The target is the UPF0342 protein LSL_0473 from Ligilactobacillus salivarius. Its site was a mostly helical surface with a short loop at one end, where leucines and methionines lay among glutamines and charged side chains.

Target sequence: MINVYDTANQLEKDLRESQEYKDLQAVVAKVKADDATFAVYKKLREAQKTLQEQQMQGTLDEKVMKSLQEISQEASQYPLMMELMEKERAISVLIDDLNKIIFKPLSEVYDIEG

Starting nanobody: QLQLVESGGGLVQAGGSLRLSCTASGSYLLMGWFRQGPGKEREFVASIDGGSGSTYYADSVKGRFTISRDNAKNTLYLQMNSLKSEDTAVYYCAALERPSMTLYEFHWGKGTRVTVSS

Predicted starting complex, target first:
Amino acid sequence: MINVYDTANQLEKDLRESQEYKDLQAVVAKVKADDATFAVYKKLREAQKTLQEQQMQGTLDEKVMKSLQEISQEASQYPLMMELMEKERAISVLIDDLNKIIFKPLSEVYDIEG
Amino acid sequence: QLQLVESGGGLVQAGGSLRLSCTASGSYLLMGWFRQGPGKEREFVASIDGGSGSTYYADSVKGRFTISRDNAKNTLYLQMNSLKSEDTAVYYCAALERPSMTLYEFHWGKGTRVTVSS
Repeated sequence: MINVYDTANQLEKDLRESQEYKDLQAVVAKVKADDATFAVYKKLREAQKTLQEQQMQGTLDEKVMKSLQEISQEASQYPLMMELMEKERAISVLIDDLNKIIFKPLSEVYDIEG
Repeated sequence: QLQLVESGGGLVQAGGSLRLSCTASGSYLLMGWFRQGPGKEREFVASIDGGSGSTYYADSVKGRFTISRDNAKNTLYLQMNSLKSEDTAVYYCAALERPSMTLYEFHWGKGTRVTVSS
């Protein structure tokens, strides 16, 4: 029982030492240090917040979603944003693998996939 | 390219019920339904957050429509109850894909027609 939380804490420590995590940290620092790239990154985040607010209010509109897509397409023109996406994908694969391991016992209880 | 395919539209009497389905494979940050009546702008109906499962509704459908997702079948549903003539529209499935933590792609289906007769 108590061993589950000790194991989770060790997993956190190991994740912080992973190459995927270190690579992500490095590229985020590069993005923050490049004024042009950081400006696009902030614009993307602002549009995401607007979308989230509209969703929660039940007033989501097509224009905000198109704007978010257009800003994302603009961001893809910046090499540091593309590097960020690459490192994000790498750590997402690691996280997905860990989730599969953690959820396997629960999946077996319900026998959804056998 | 992602393809969203809606089904379940048709003719229904006012007060009746209808369930729309949208098939899409993949992992989405947000999925939802929009609708467009004749000569009108497309408007939001309902959405479901891919992570939390939280649901959101336009005021005009709240209490009457229920959005849900079956991840095993990669299918989004819209259960429409107590239908009114003003619900007549082409209903579009929509999905916001997040290919990375910082980039977004938005996709539309081709639509399915719902007609509510009085």

Every structure and binding effect here was predicted, and nothing was measured. Numbering is sequential along each chain and follows no antibody scheme.

At the start, the nanobody's framework residues F34, F44 and Y56 covered the target's Q55 to M65 stretch, and its R42 formed a salt bridge with target E62. Its CDR3 loop lay across the helices, reaching target Q48, S72 and E88. Each mutant was built from, and compared with, the best design so far, called the baseline.

The first substitution was E105L, at a CDR3 glutamate that only grazed target Q69. Computed binding went down, and the mutant could not be placed reliably on the target. So faint a contact did not explain the loss, though a largely exposed position may prefer a polar side chain.

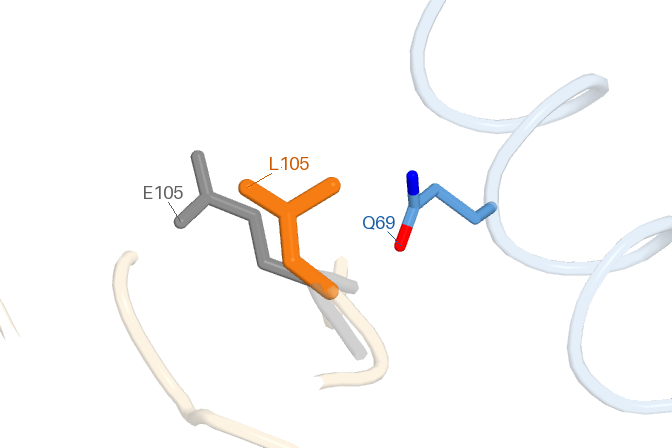
E105L beside target Q69, overlaid on the earlier pose, with the old side chain gray, the new one orange and target residues blue. In every panel, a dashed line is a polar contact in that particular model; the text goes by what most predictions agree on, which may be fewer bonds.

Next came L30N with L103N. L30, in CDR1, had rested against target Q55, and L103, in CDR3, against target S72 and M85. The pair lowered computed binding. No trustworthy complex emerged, and this mutant alone could not show which substitution was responsible.

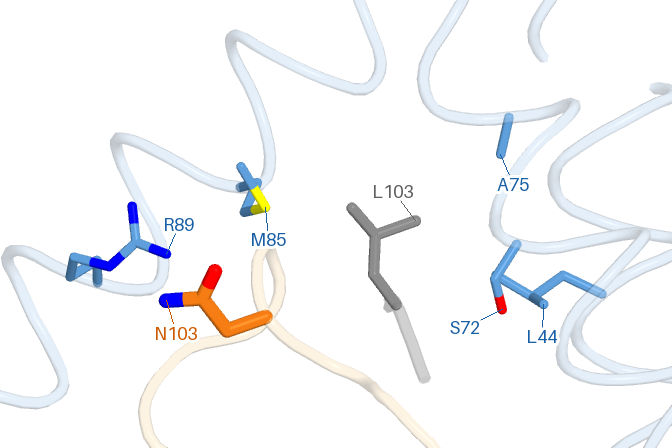
L103N overlaid on the earlier pose, among target L44, S72, M85 and R89.

L103N was then made alone, replacing the same leucine against target S72 and M85. Computed binding went up, and this became the baseline. The asparagine only brushed target S72 and Q73, and binder T102 lost a hydrogen bond to target E88, so the contacts offered no clear reason for the gain. The result did implicate L30N in the previous loss, suggesting that position 30 needed a hydrophobic side chain.

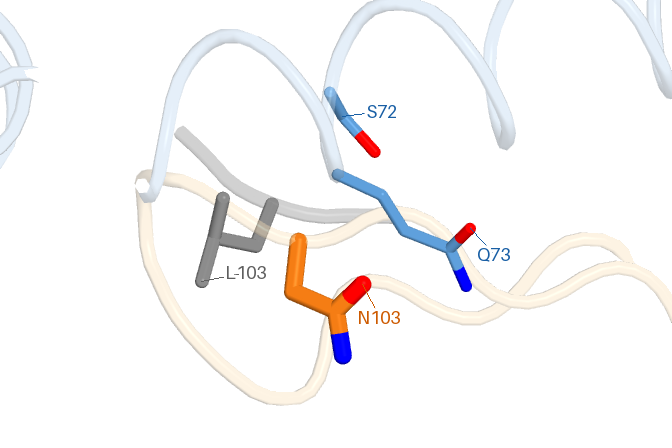
L103N near target S72 and Q73, with the old binder overlaid on the new pose.

S100T added a methyl group to a CDR3 serine that by now had no stable contact with the target. Computed binding stayed about level, and the serine remained. The threonine leaned on target M85 and R89, but that packing apparently added little.

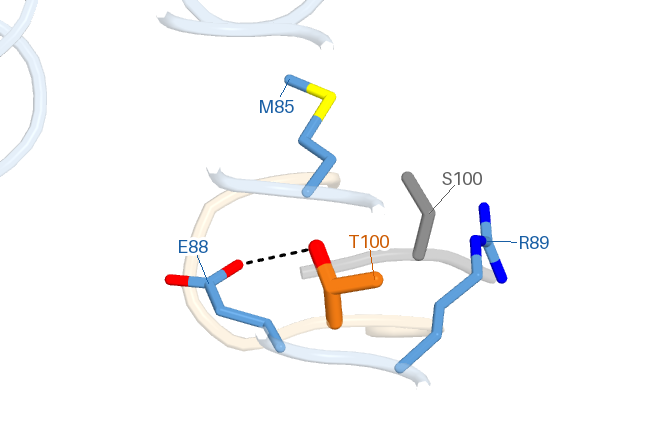
S100T by target M85, E88 and R89, with the old binder overlaid on the new pose.

M101P and T102S changed the middle of CDR3, where M101 had touched target M85, E88 and R89, and T102 had touched target S76, M82 and M85. Computed binding rose, and both were kept. P101 sat against target E88 and made a backbone hydrogen bond to target Q48, while S102 bonded to E88 through both side chain and backbone. Binder L96 and Y104 also gained packing against target M65 and L44, respectively. Proline may have stiffened the loop in a shape that suited the small serine, but neither substitution was tested separately.

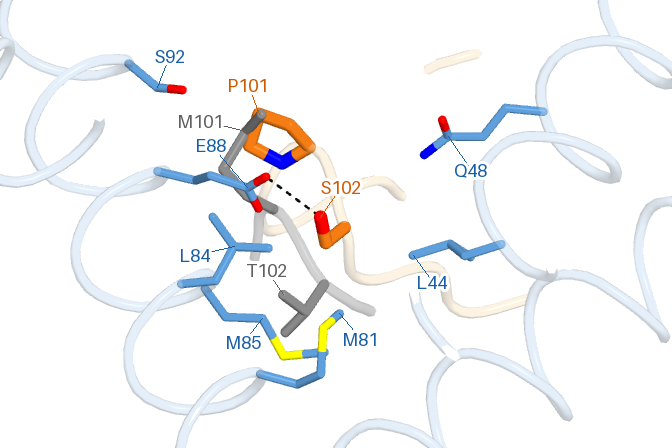
M101P and T102S near target Q48, M85 and E88, with the old binder overlaid on the new pose.

S100T was tried on this altered loop, in which the serine lay against target M85 and R89. Computed binding increased, so T100 joined the baseline. The threonine hydrogen-bonded to target E88 and packed against E88 and R89. The neighboring substitutions had probably brought its hydroxyl within reach of the carboxylate, which shows why a neutral substitution can deserve another try once its surroundings change.

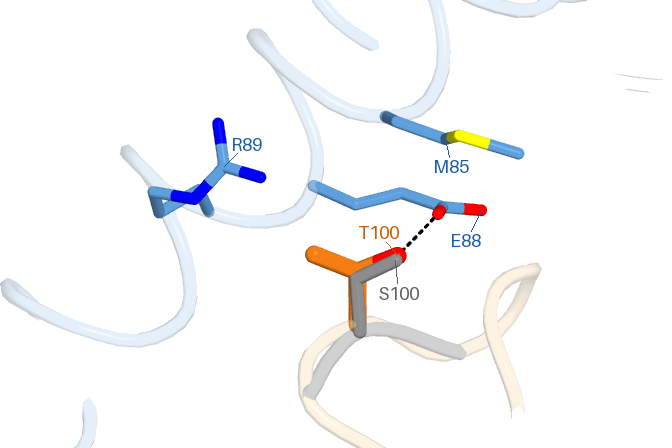
S100T with target M85, E88 and R89.

L30I moved the branch point of the CDR1 leucine, which then touched target L51 and M65. There was little change in computed binding, and the baseline stood. The isoleucine met target L51 and Q55, while binder F106 lost its backbone hydrogen bond to target Q69. Either hydrophobic isomer seemed acceptable.

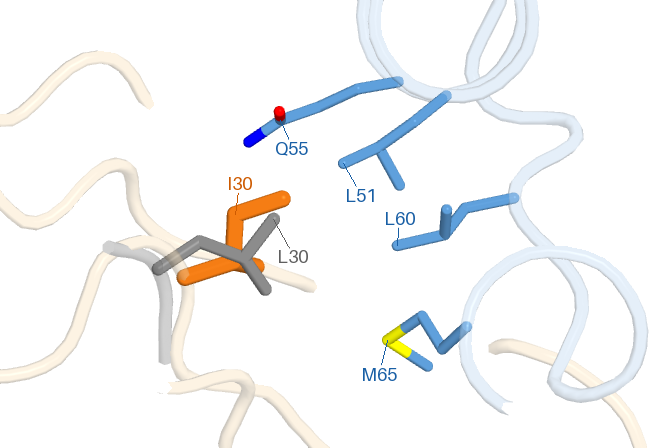
L30I among target L51, Q55, L60 and M65.

R98E reversed the charge of a CDR3 residue that only skimmed target Q48. Computed binding went up, and the substitution was carried forward. The glutamate was just as marginal a contact, but the binder's P101 backbone and S102 gained hydrogen bonds to target R45. Replacing a positive charge plausibly made it easier for that arginine to approach the loop.

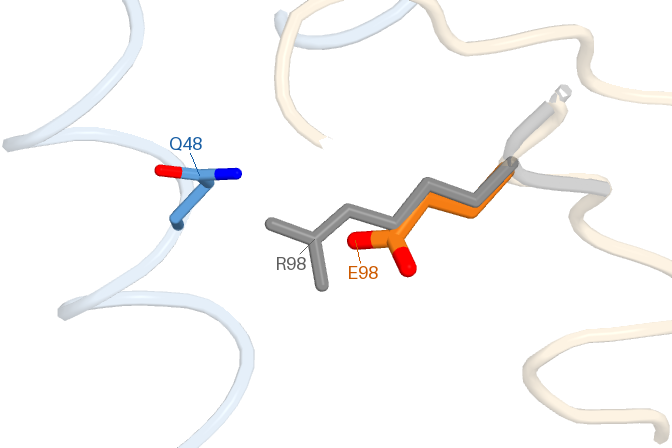
R98E next to target Q48.

T100F and P101R were made together. T100 had bonded to target E88 and touched R89, while P101 had rested on E88 with its backbone bonded to target R45 and Q48. Computed binding fell sharply, and the pair was dropped. F100 kept only the packing against R89, R101 found no lasting partner, and binder S102 lost its bond to R45. The bulky side chains probably dismantled the loop's polar network, and new contacts elsewhere, including bonds to target Q52 and Q55, did not compensate.

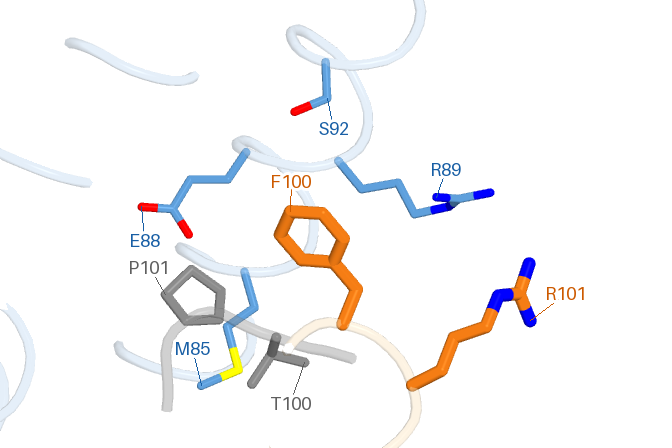
T100F and P101R by target M85, E88 and R89, with the old binder overlaid on the new pose.

P99K replaced a CDR3 proline that had no persistent target contact. It raised computed binding and entered the baseline. The lysine had no persistent contact either, so the interface did not explain the gain. A change in backbone freedom or longer-range electrostatics may have contributed.

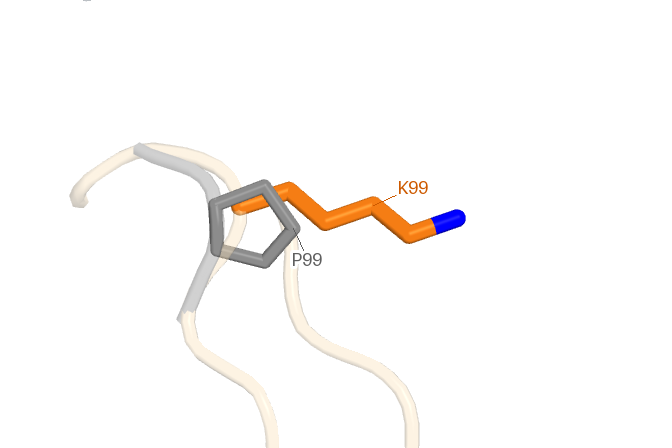
P99K, with no target residue close enough to be drawn.

L30I was made again, now with the leucine only lightly touching target Q55, L60 and M65. Computed binding hardly moved, and the leucine stayed. As before, isoleucine settled against target L51 and Q55, apparently too modest a difference to matter.

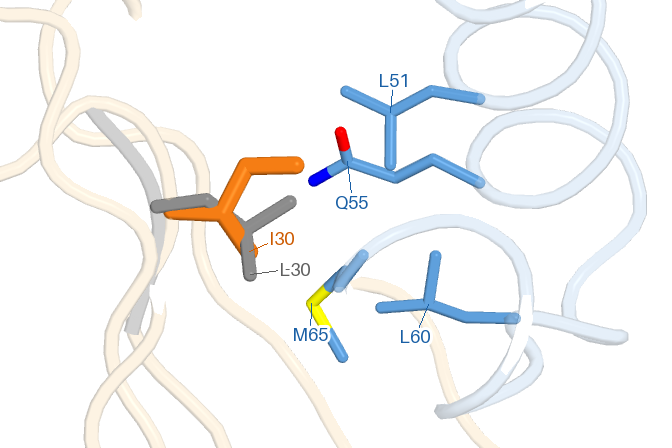
L30I beside target L51, Q55, L60 and M65.

E105D shortened the CDR3 glutamate at the fringe of target Q69. This left computed binding essentially unchanged, and it was not adopted. The aspartate grazed Q69 in the same way. Set against the leucine result, this suggested that charge or polarity mattered more here than length.

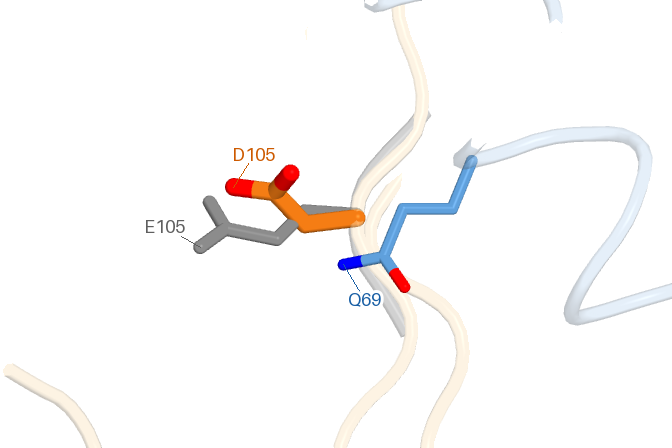
E105D near target Q69.

Another mutant combined Y56D, S102I, N103H and F106L. Y56 had covered target Q55 and M56, S102 had bonded to target R45 and E88, N103 had touched target M85, and F106 had lain across target M65, K66 and Q69. Computed binding dropped steeply, and the mutant was set aside. D56 traded the aromatic packing for a bond to the backbone of target G58, H103 scarcely reached target S72, and L106 kept most of the old contacts. I102 packed against target L44, M81 and M85 without the serine's hydrogen bonds, and the bonds from binder T100 to E88 and binder P101 to R45 vanished too. Losing that network was a likely cause, though no single substitution could be blamed.

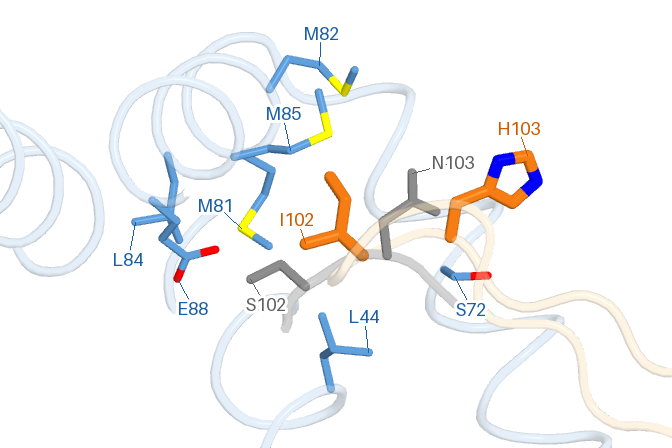
S102I and N103H among target L44, S72, M81, M85 and E88.

S102A was paired with Y104L. The serine had held target R45 and E88, while the tyrosine had nestled against target L44, Q48 and L68 and hydrogen-bonded to Q48. The result was a large fall in computed binding, so neither was kept. A102 lay against target S76, M82 and M85. L104 retained target L68 and a backbone bond to target S72, but lost L44 and Q48. Binder T100 and P101 again lost their bonds to E88 and R45. The missing hydroxyls, the missing ring or both had probably held the loop in place.

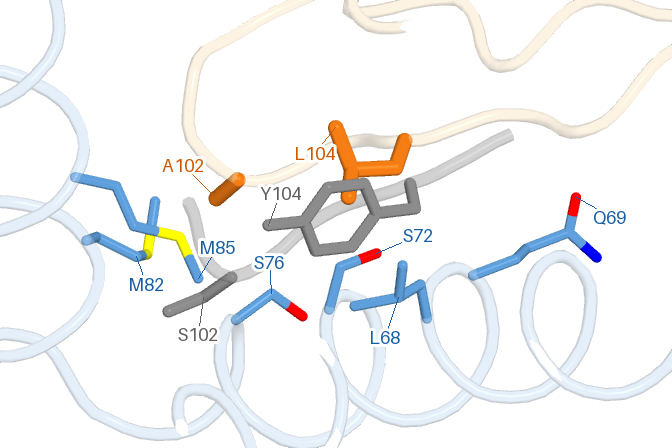
S102A and Y104L near target L68, S72, S76, M82 and M85, with the old binder overlaid on the new pose.

L30I, G51R, E105D and F106L came as a set. L30 had lightly touched target Q55, L60 and M65, and G51, in CDR2, had no regular partner. E105 had grazed target Q69, and F106 had spanned target M65, K66 and Q69. Computed binding went up, and all four passed into the baseline. I30 packed against target L51 and Q55, R51 made no stable contact, D105 stayed peripheral, and L106 preserved the phenylalanine's contacts, including its backbone bond to Q69. Binder S102 lost its packing against target M85. Since L30I and E105D had each been neutral alone, the gain may have come from G51R, F106L or the combination, but the contacts did not settle it.

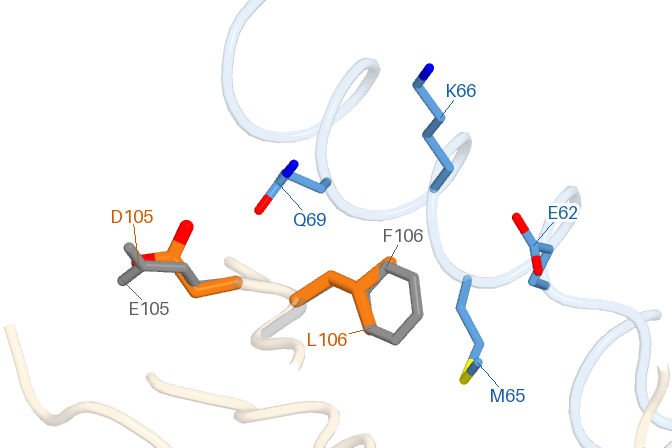
F106L and E105D by target E62, M65, K66 and Q69.

S102D put a carboxylate in place of the hydroxyl that bridged target R45 and E88. Computed binding went down, and the serine was retained. The aspartate formed a salt bridge with R45 and a hydrogen bond with target Q48, but sat close to the negative charge of E88. Binder L96 also lost its packing against target L51 and M65. Repulsion and lost packing probably outweighed the salt bridge, since a hydroxyl can both accept a bond from arginine and donate one to glutamate, whereas a carboxylate only accepts.

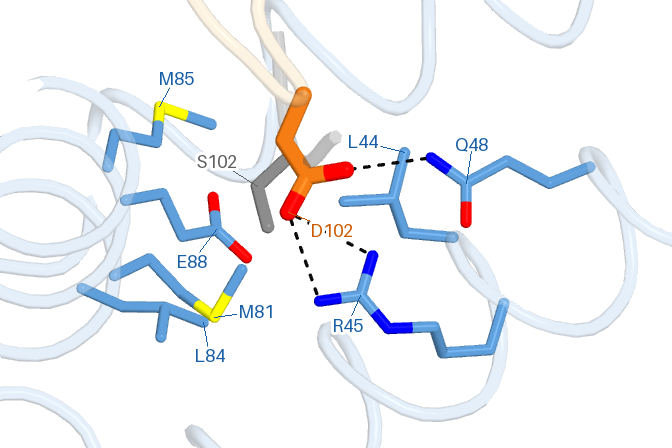
S102D among target L44, R45, Q48, M85 and E88.

The best design overall carried L30I, G51R, R98E, P99K, S100T, M101P, T102S, L103N, E105D and F106L. Its computed binding was far above that of the start, and its interface was predicted with confidence.

Final sequence: QLQLVESGGGLVQAGGSLRLSCTASGSYLIMGWFRQGPGKEREFVASIDGRSGSTYYADSVKGRFTISRDNAKNTLYLQMNSLKSEDTAVYYCAALEEKTPSNYDLHWGKGTRVTVSS

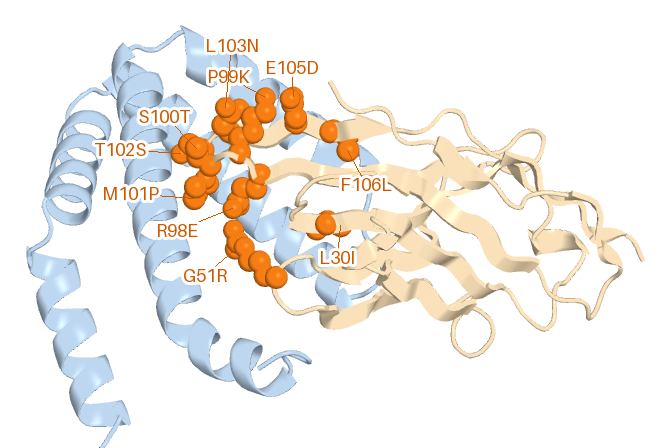
The whole final complex, with the target pale blue, the binder pale orange and the side chains that differ from the start as orange spheres.

The predictions favored a CDR3 that met target R45, Q48 and E88 with small hydroxyl side chains and backbone hydrogen bonds, supplied by binder T100, P101 and S102. Beside these, binder Y104 combined packing against target L44 and L68 with a bond to Q48. The target's L51, L60 and M65 patch was covered by hydrophobic binder residues: leucine or isoleucine at 30, phenylalanine or leucine at 106, and F34, F44 and L96. Binder Y56 lay on target Q55 and M56, while binder R42 and S47, never varied, paired with target E62 and Q55. At the binder's margins, the predictions preferred glutamate at 98, lysine at 99, asparagine at 103 and an acidic residue at 105.

They disfavored a negative charge at binder position 102, leucine at 105 and probably asparagine at 30. The largest predicted losses all came from combined substitutions that broke hydrogen bonds to target R45 and E88, so the changes most worth avoiding were those that added bulk or removed hydroxyls across binder positions 100 to 104.